# Interface changes in a nanobody designed against a bacterial DUF5619 domain-containing protein

Target, a bacterial DUF5619 domain-containing protein: MTQIFSDIGNAVHEVIEETIDDPELNLQQAKDLAKKIALKKYKNCMILSWKNGKTGEFYPTRECGTQKIPAWIYYAQVRGANLTININDGEYIFMILTIEDF

Starting nanobody, numbered sequentially rather than by an antibody scheme: QVQLVESGGALVQPGGSLRLSCAASGFTVRFATVRWYRQAPGKEREWVAGIIVLFNVKSYEDSVKGRFTISRDDARNTVYLQMNSLKPEDTAVYYCAAKDKYSSSYGPIKDYWGQGTQVTVSS

Computed backbone of the complex, before any changes:
Amino acid sequence: MTQIFSDIGNAVHEVIEETIDDPELNLQQAKDLAKKIALKKYKNCMILSWKNGKTGEFYPTRECGTQKIPAWIYYAQVRGANLTININDGEYIFMILTIEDF
Amino acid sequence: QVQLVESGGALVQPGGSLRLSCAASGFTVRFATVRWYRQAPGKEREWVAGIIVLFNVKSYEDSVKGRFTISRDDARNTVYLQMNSLKPEDTAVYYCAAKDKYSSSYGPIKDYWGQGTQVTVSS
């Protein structure tokens, strides 16, 4: 598990890289893993958006207006996503809003 | 058509500096992870540095930390590797690779590779 912090605009965004040797890993299993990883560090979390890198499917799929930012990125950013969990170098990617423990 | 083109490789003296460029076309570098690799003659290709462009998250192999800096210019759709305090052991062909992880492209995420640029550090 590798944890790296960065600055996106006015907010710090955390990225966690996770490697799982499971060729049968599916989206629901990946969602459960991402929540587990987030809850090891944070009191609460919400998956706001995701991409399945095996298929190219992503959620949400609708864009607001005419903006050029991918819908699933923009949706999460405007709702305050501060954590991205990247499973198997893009196989499954989750953008997450976390609430710090205290 | 997706293409990555490295440039900036040259012959330089020990202690010198070079800036490598990785120019992308056919996808937007802002939504990719970009990595630099190098391969010296007779050796395996090794990872040097990487950037998750969207988040400006950078990482470096230990032997280049403090000497090499990865950066980006979104307007030019280009990622750079600034190499300072160059040593003879930095001599290699340098490759950039990209994975378009954060885009809205439908279909499997693919790895893209450039053709490489030669860096030679010698007296």

All structures and binding outcomes described here were predicted computationally, not measured.

## 1. Arg35→His and Ser103→Gln

The first design combined Arg35→His in the nanobody's CDR1 with Ser103→Gln in CDR3, and ranked far worse than the starting sequence. Arg35 had formed a salt bridge with target Asp89, while Ser103 had hydrogen-bonded to target Lys51 and Trp72. The variant could not be placed reliably on the target. A shorter, mostly neutral histidine may have lost the salt bridge, or glutamine may have crowded the serine's site. The starting sequence remained the current lead.

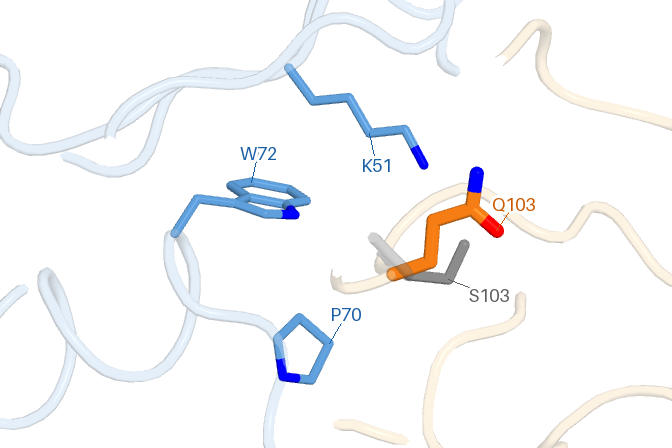
Ser103→Gln overlaid on the earlier pose, with the old side chain in gray, the new one in orange, and target Lys51, Pro70 and Trp72 in blue. Each close-up shows one of several predicted models, with close polar atoms joined by dashes; the text follows the consensus of the predictions, so the two can differ.

## 2. Tyr102→Phe

Tyr102→Phe in CDR3 was predicted to be severely damaging and was not kept. The tyrosine had rested against target Trp72, Ile73 and Ile93 and hydrogen-bonded to target Asn86. Phenylalanine retains the ring and lacks only the hydroxyl, yet no convincing complex emerged, which suggested that this largely hydrophobic site also favored a polar tip.

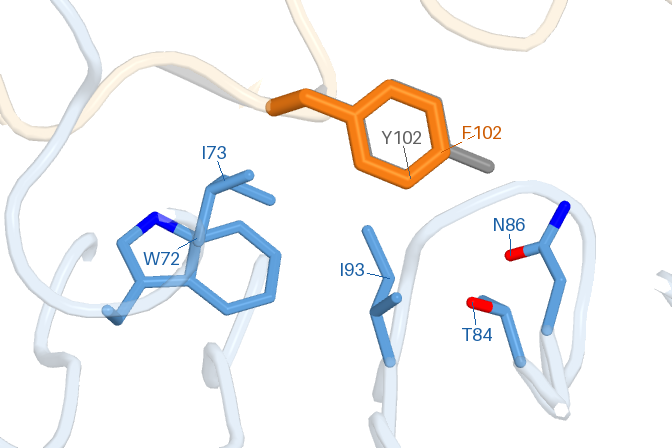
Tyr102→Phe among target Trp72, Ile73, Asn86 and Ile93.

## 3. Ser104→Val

With Ser104→Val in CDR3, the design ranked far below the current lead. Serine had lain against target Phe58 and Pro70, whereas the valine variant had no well-defined binding mode. Although these nonpolar neighbors might seem to suit valine, its branched side chain probably needed more room than the site offered.

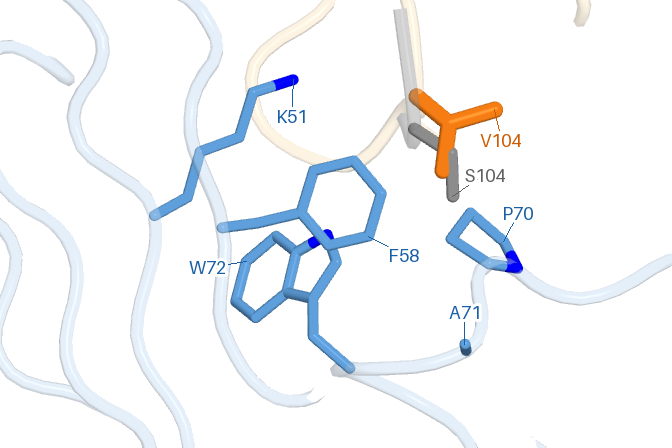
Ser104→Val beside target Phe58, Pro70 and Trp72.

## 4. Ser104→Ile

Ser104→Ile, at the same position, was computed to be highly unfavorable. The serine's fit against target Phe58 and Pro70 again gave way to an uncertain placement of the nanobody. Isoleucine, like valine, branches next to the backbone, so the two results pointed to a limit on bulk or on loop geometry. Serine was retained.

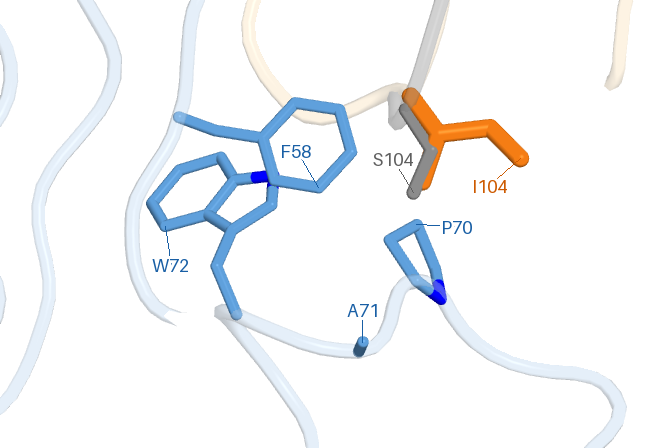
Ser104→Ile with target Phe58, Pro70, Ala71 and Trp72.

## 5. Phe31→Leu and Phe55→Leu

Together, Phe31→Leu in CDR1 and Phe55→Leu in CDR2 were predicted to destabilize the complex greatly, and both were discarded. Phe31 had covered target Ile69 and Pro70, and Phe55 had spanned target Ile8, His13, Val15, Thr84 and Met95. No dependable structure resulted. Leucine may have been too small to fill the broad Phe55 site, although the two changes were not separated.

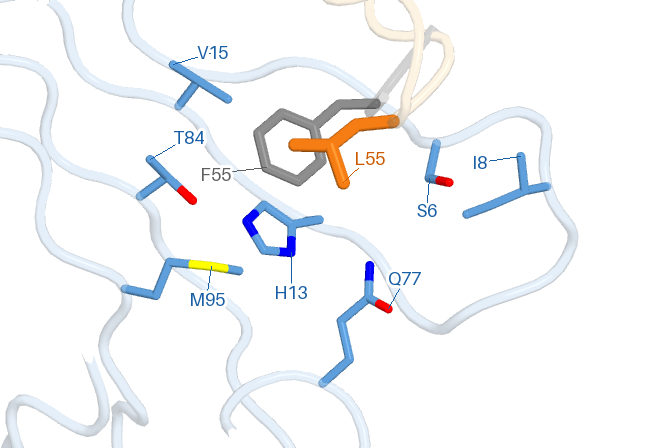
Phe55→Leu against target Ile8, His13, Val15, Thr84 and Met95.

## 6. Phe31→Met, Gly107→Ala and Ile109→Phe

A design carrying Phe31→Met with the CDR3 changes Gly107→Ala and Ile109→Phe ranked far worse than the current lead. Phe31 had contacted target Ile69 and Pro70, and the Gly107 backbone had hydrogen-bonded to target Thr55 and Gly56. Ile109 had lain against target Lys51 and Gly53, sharing a backbone hydrogen bond with the latter. Added bulk may have disturbed this close approach of the chains, but without a reliable structure no single change could be blamed.

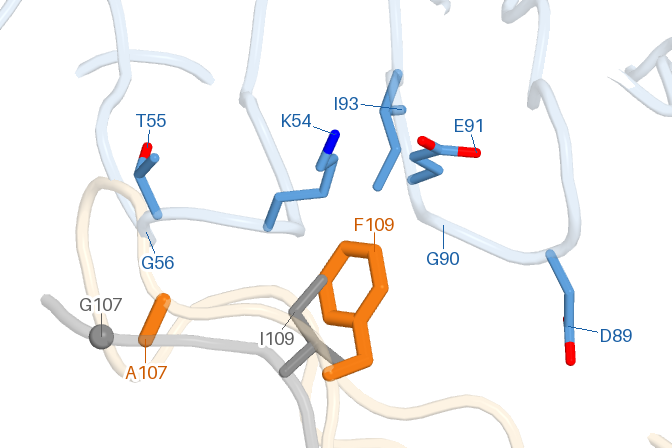
Ile109→Phe and Gly107→Ala overlaid on the earlier pose, near target Thr55, Gly56, Gly90 and Glu91.

## 7. Phe31→Val

On its own, Phe31→Val was predicted to be tolerated, ranking about level with the current lead without replacing it. Valine kept the contact with target Pro70 but not with Ile69. Elsewhere, nanobody Arg30 met target Lys68, and nanobody Lys101 gained a backbone hydrogen bond to target Lys51. An aromatic ring therefore appeared dispensable at position 31.

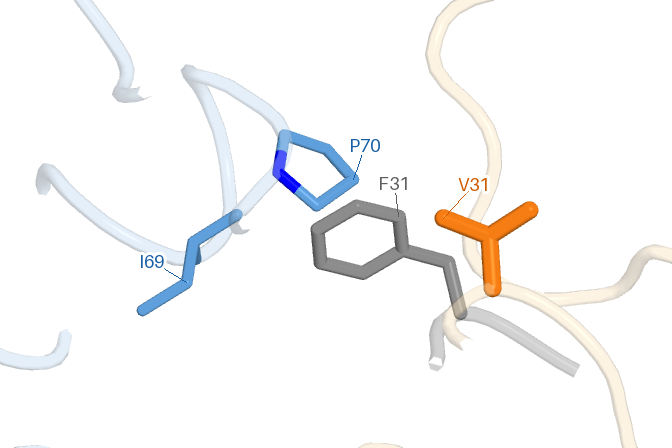
Phe31→Val next to target Ile69 and Pro70.

## 8. Tyr102→Thr

Tyr102→Thr was computed to be strongly unfavorable and was rejected. The variant found no clear position on the target. Threonine has a hydroxyl, but is probably too short either to cover target Trp72, Ile73 and Ile93 or to reach Asn86 as tyrosine had. Taken with the phenylalanine result, this suggested that neither a ring nor a hydroxyl sufficed alone.

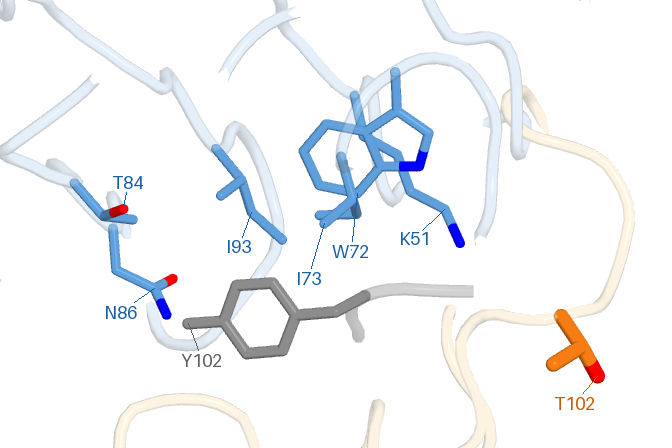
Tyr102→Thr overlaid on the earlier pose, among target Trp72, Ile73, Asn86 and Ile93.

## 9. Ile109→Thr

The ranking was essentially unchanged by Ile109→Thr, and the current lead stood. Threonine gave up the isoleucine's packing against target Lys51 and Gly53 but preserved the backbone hydrogen bond with Gly53, while nanobody Lys101 gained a backbone hydrogen bond to target Lys51. The main chain at position 109 seemed to matter more than a hydrophobic side chain.

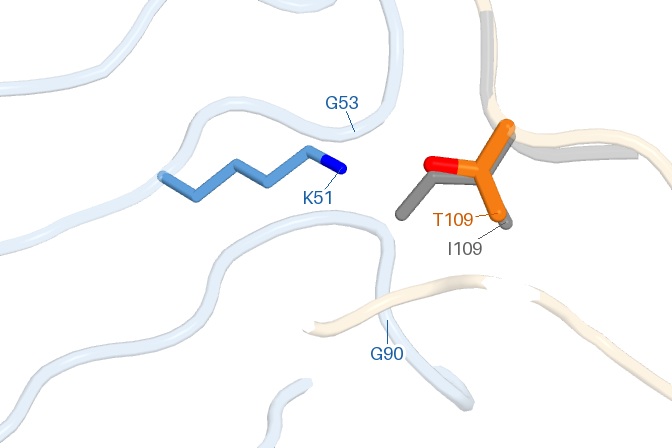
Ile109→Thr beside target Lys51, Gly53 and Gly90.

## 10. Phe31→Tyr

The design with Phe31→Tyr ranked better and became the current lead. Phenylalanine had contacted target Ile69 and Pro70, whereas tyrosine rested only on Pro70 in this model, so the contacts did not explain the gain. One possibility is that a ring with a polar tip better suited a partly exposed position.

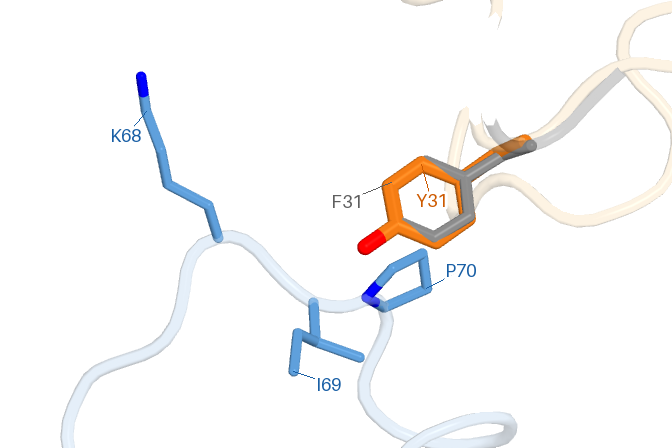
Phe31→Tyr alongside target Lys68, Ile69 and Pro70.

## 11. Lys101→Ala and Tyr106→Gly

Added to the Tyr31 design, the CDR3 changes Lys101→Ala and Tyr106→Gly were predicted to be advantageous, and both were carried forward. Lys101 had formed a salt bridge with target Asp89 and lain against Gly90 and Ile93. Alanine instead made a backbone hydrogen bond to target Lys51, as did nanobody Asp100, while nanobody Ile109 lost its contact with that lysine. Tyr106 had had no consistent partner, and glycine only grazed target Gly56.

Removing two large side chains may have let the loop settle around target Lys51, outweighing the lost salt bridge. Neither change could be credited individually.

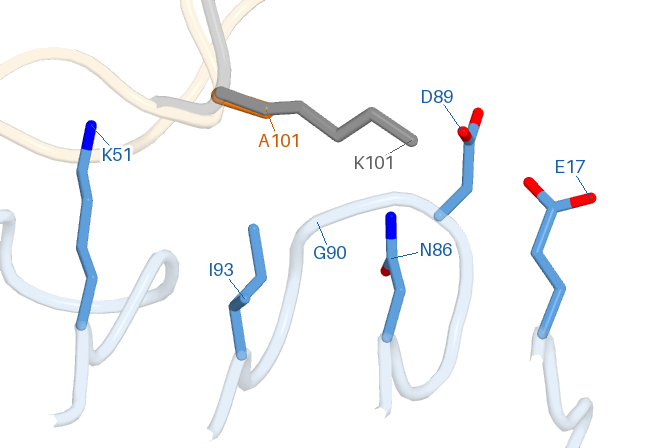
Lys101→Ala near target Lys51, Asp89, Gly90 and Ile93.

## 12. Ser104→Gly, Gly107→Glu and Asp111→Glu

Three CDR3 changes, Ser104→Gly, Gly107→Glu and Asp111→Glu, were jointly predicted to stabilize the complex, and all entered the current lead. Gly104 only brushed target Phe58, Pro70 and Trp72. Position 107 touched target Thr55 and Gly56 lightly both before and after, and neither acidic residue at 111 had a steady partner. The contacts thus offered no clear explanation, although a benefit from glycine at 104 would fit the poor results with valine and isoleucine.

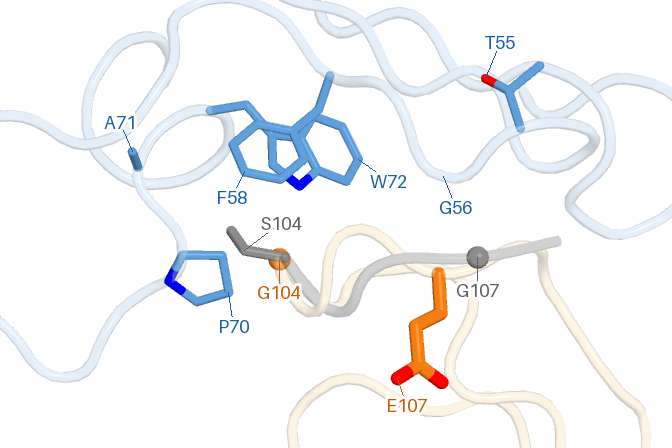
Ser104→Gly and Gly107→Glu with target Thr55, Gly56, Phe58, Pro70 and Trp72.

## 13. Arg35→Leu, Asn56→Asp and Gly104→Asn

Arg35→Leu, Asn56→Asp and Gly104→Asn, one change in each CDR, were predicted to be very damaging as a set and were dropped. No trustworthy complex was obtained, and each change offered a possible cause. Leucine could not reproduce the salt bridge from Arg35 to target Asp89. Asn56 had lain against target Asp7, which would tend to repel an aspartate. Asparagine at 104 added bulk where glycine had skimmed target Phe58, Pro70 and Trp72.

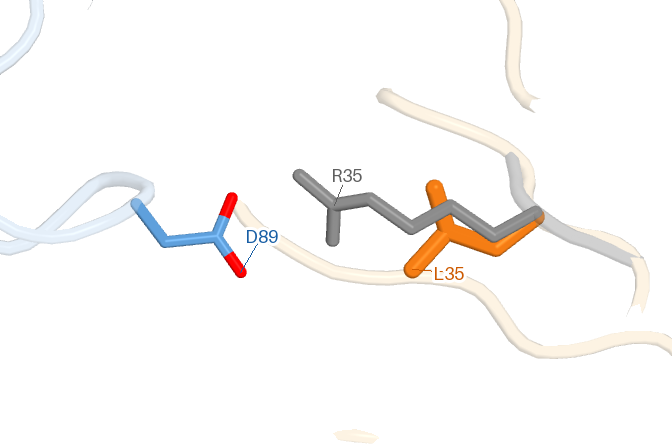
Arg35→Leu overlaid on the earlier pose, with target Asp89.

## 14. Glu107→Ser

Glu107→Ser was computed to be roughly neutral, so the current lead kept glutamate. Both residues made only glancing contact with target Thr55 and Gly56, and nanobody Tyr31 gained a contact with target Ile73. Neither the charge nor the length of Glu107 appeared to be important.

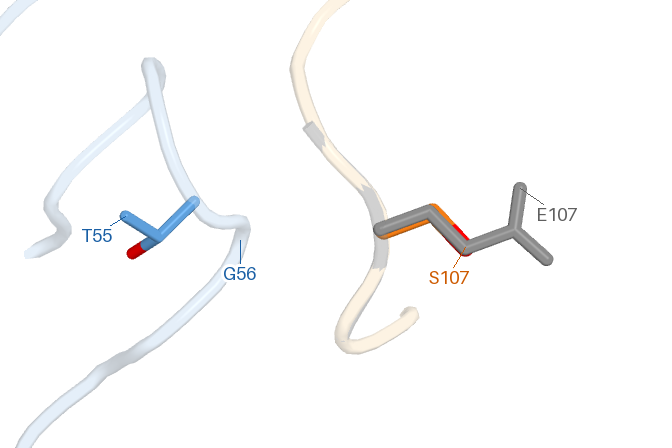
Glu107→Ser next to target Thr55 and Gly56.

## 15. Tyr31→Phe, Ala101→Pro and Gly106→Pro

The combination of Tyr31→Phe, Ala101→Pro and Gly106→Pro ranked worse and was not adopted. Phe31 contacted target Lys68 and Pro70, where the current lead's tyrosine met Ile69 and Pro70. Pro101 leaned on target Ile93, and position 106 remained marginal. The backbone hydrogen bonds from nanobody positions 100 and 101 to target Lys51 disappeared, although Ser105 gained one, and nanobody Tyr102 exchanged target Trp72 for Thr84. The rigid prolines may have distorted CDR3, but reversing the favorable change at position 31 probably also contributed.

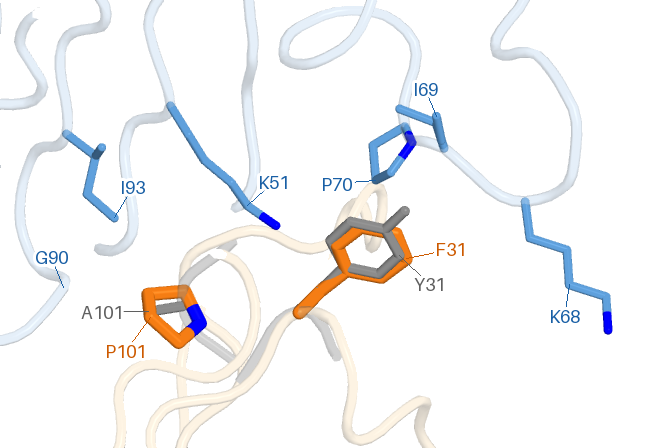
Tyr31→Phe and Ala101→Pro with target Lys51, Lys68, Pro70 and Ile93.

## 16. Lys99→Ser, Ser103→Pro and Pro108→Leu

A large destabilization was predicted for Lys99→Ser, Ser103→Pro and Pro108→Leu in CDR3, and none was kept. Lys99 had held target Asp89 through a salt bridge and a hydrogen bond to its backbone. Ser103 had hydrogen-bonded to target Lys51 and Trp72, and Pro108 had rested on target Lys54 and Thr55. The variant's placement was too uncertain to interpret. The lost charge at 99, proline's lack of an amide hydrogen and hydroxyl at 103, and a looser backbone at 108 were all plausible causes.

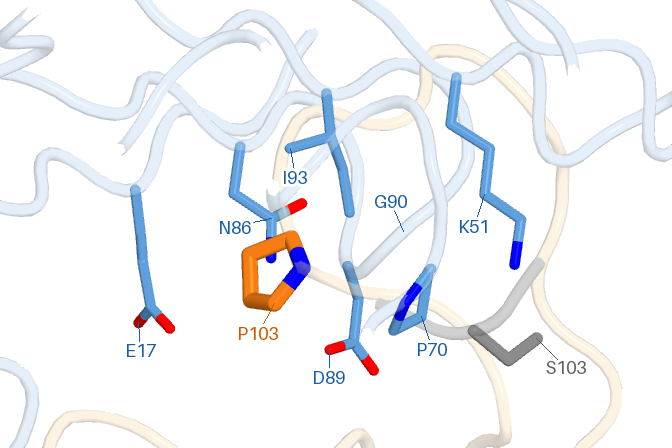
Ser103→Pro overlaid on the earlier pose, with target Lys51, Pro70, Asn86 and Asp89.

## 17. Ala101→Asp and Gly106→Pro

Pairing Ala101→Asp with Gly106→Pro was computed to be unfavorable, leaving the current lead in place. Asp101 brought a negative charge close to target Asp89, and nanobody positions 100 and 101 lost their backbone hydrogen bonds to target Lys51. Pro106 kept the glycine's faint contacts, and nanobody Tyr102 gained one with target Thr84. Charge repulsion was a likely cause, but both designs containing Pro106 had lost the same bonds, so loop stiffening could not be excluded.

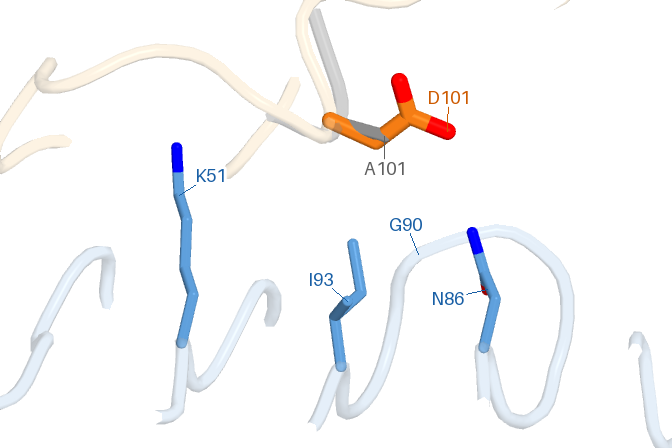
Ala101→Asp among target Lys51, Asn86, Gly90 and Ile93.

## 18. Pro108→Ser and Ile109→Gln

With Pro108→Ser and Ile109→Gln, the design ranked far worse. Ser108 lost the proline's packing against target Lys54 and Thr55 and took over the backbone hydrogen bond to target Gly53 from position 109. Gln109 lay against target Gly53 and Glu91, hydrogen-bonding to the latter's backbone, and nanobody Tyr31 reached target Ile73. However, nanobody Asp100 and Ala101 both lost their bonds to target Lys51, suggesting that the new contacts came at the cost of a displaced loop.

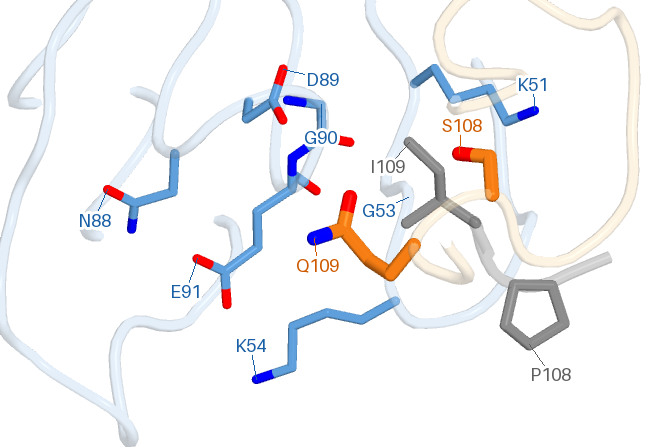
Ile109→Gln and Pro108→Ser near target Lys51, Gly53, Lys54 and Glu91.

## The best design and what the predictions favor

Design 12 was the best overall. It carried Phe31→Tyr, Lys101→Ala, Ser104→Gly, Tyr106→Gly, Gly107→Glu and Asp111→Glu, ranked far better than the start, and had a confidently predicted interface.

Its sequence was: QVQLVESGGALVQPGGSLRLSCAASGFTVRYATVRWYRQAPGKEREWVAGIIVLFNVKSYEDSVKGRFTISRDDARNTVYLQMNSLKPEDTAVYYCAAKDAYSGSGEPIKEYWGQGTQVTVSS

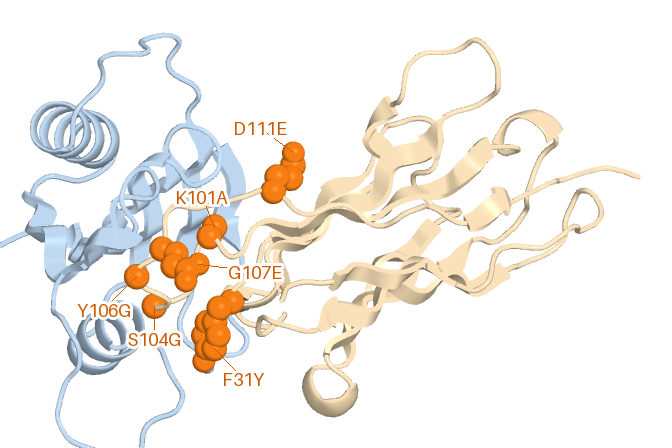
The final complex, with the target in pale blue, the nanobody in pale orange and side chains that differ from the start as orange spheres.

The predictions favored a nanobody whose CDR3 backbone hydrogen-bonded to the target: Asp100, Ala101 and Ser103 to target Lys51, Ser103 also to Trp72, and Ile109 to Gly53. Tyrosine was preferred at 102, against target Trp72, Ile73 and Ile93, although its bond to Asn86 was absent from the final model. Tyrosine also ranked best at 31, beside target Pro70. The best design retained positive charges at 35 and 99 facing target Asp89, an aromatic Phe55 on target His13, Val15 and Thr84, and Pro108 on target Lys54 and Thr55. These four positions were altered only in combinations, as were 101 and 106, where alanine and glycine accompanied a gain. Position 104 favored glycine or serine, 107 accepted glutamate or serine, and 109 tolerated threonine.

The predictions argued most clearly against branched side chains at 104 and against removing the ring or hydroxyl of Tyr102. With less certainty, they disfavored acidic residues near target Asp89 or Asp7, new prolines in CDR3, and changes that traded the backbone bonds to target Lys51 for contacts elsewhere.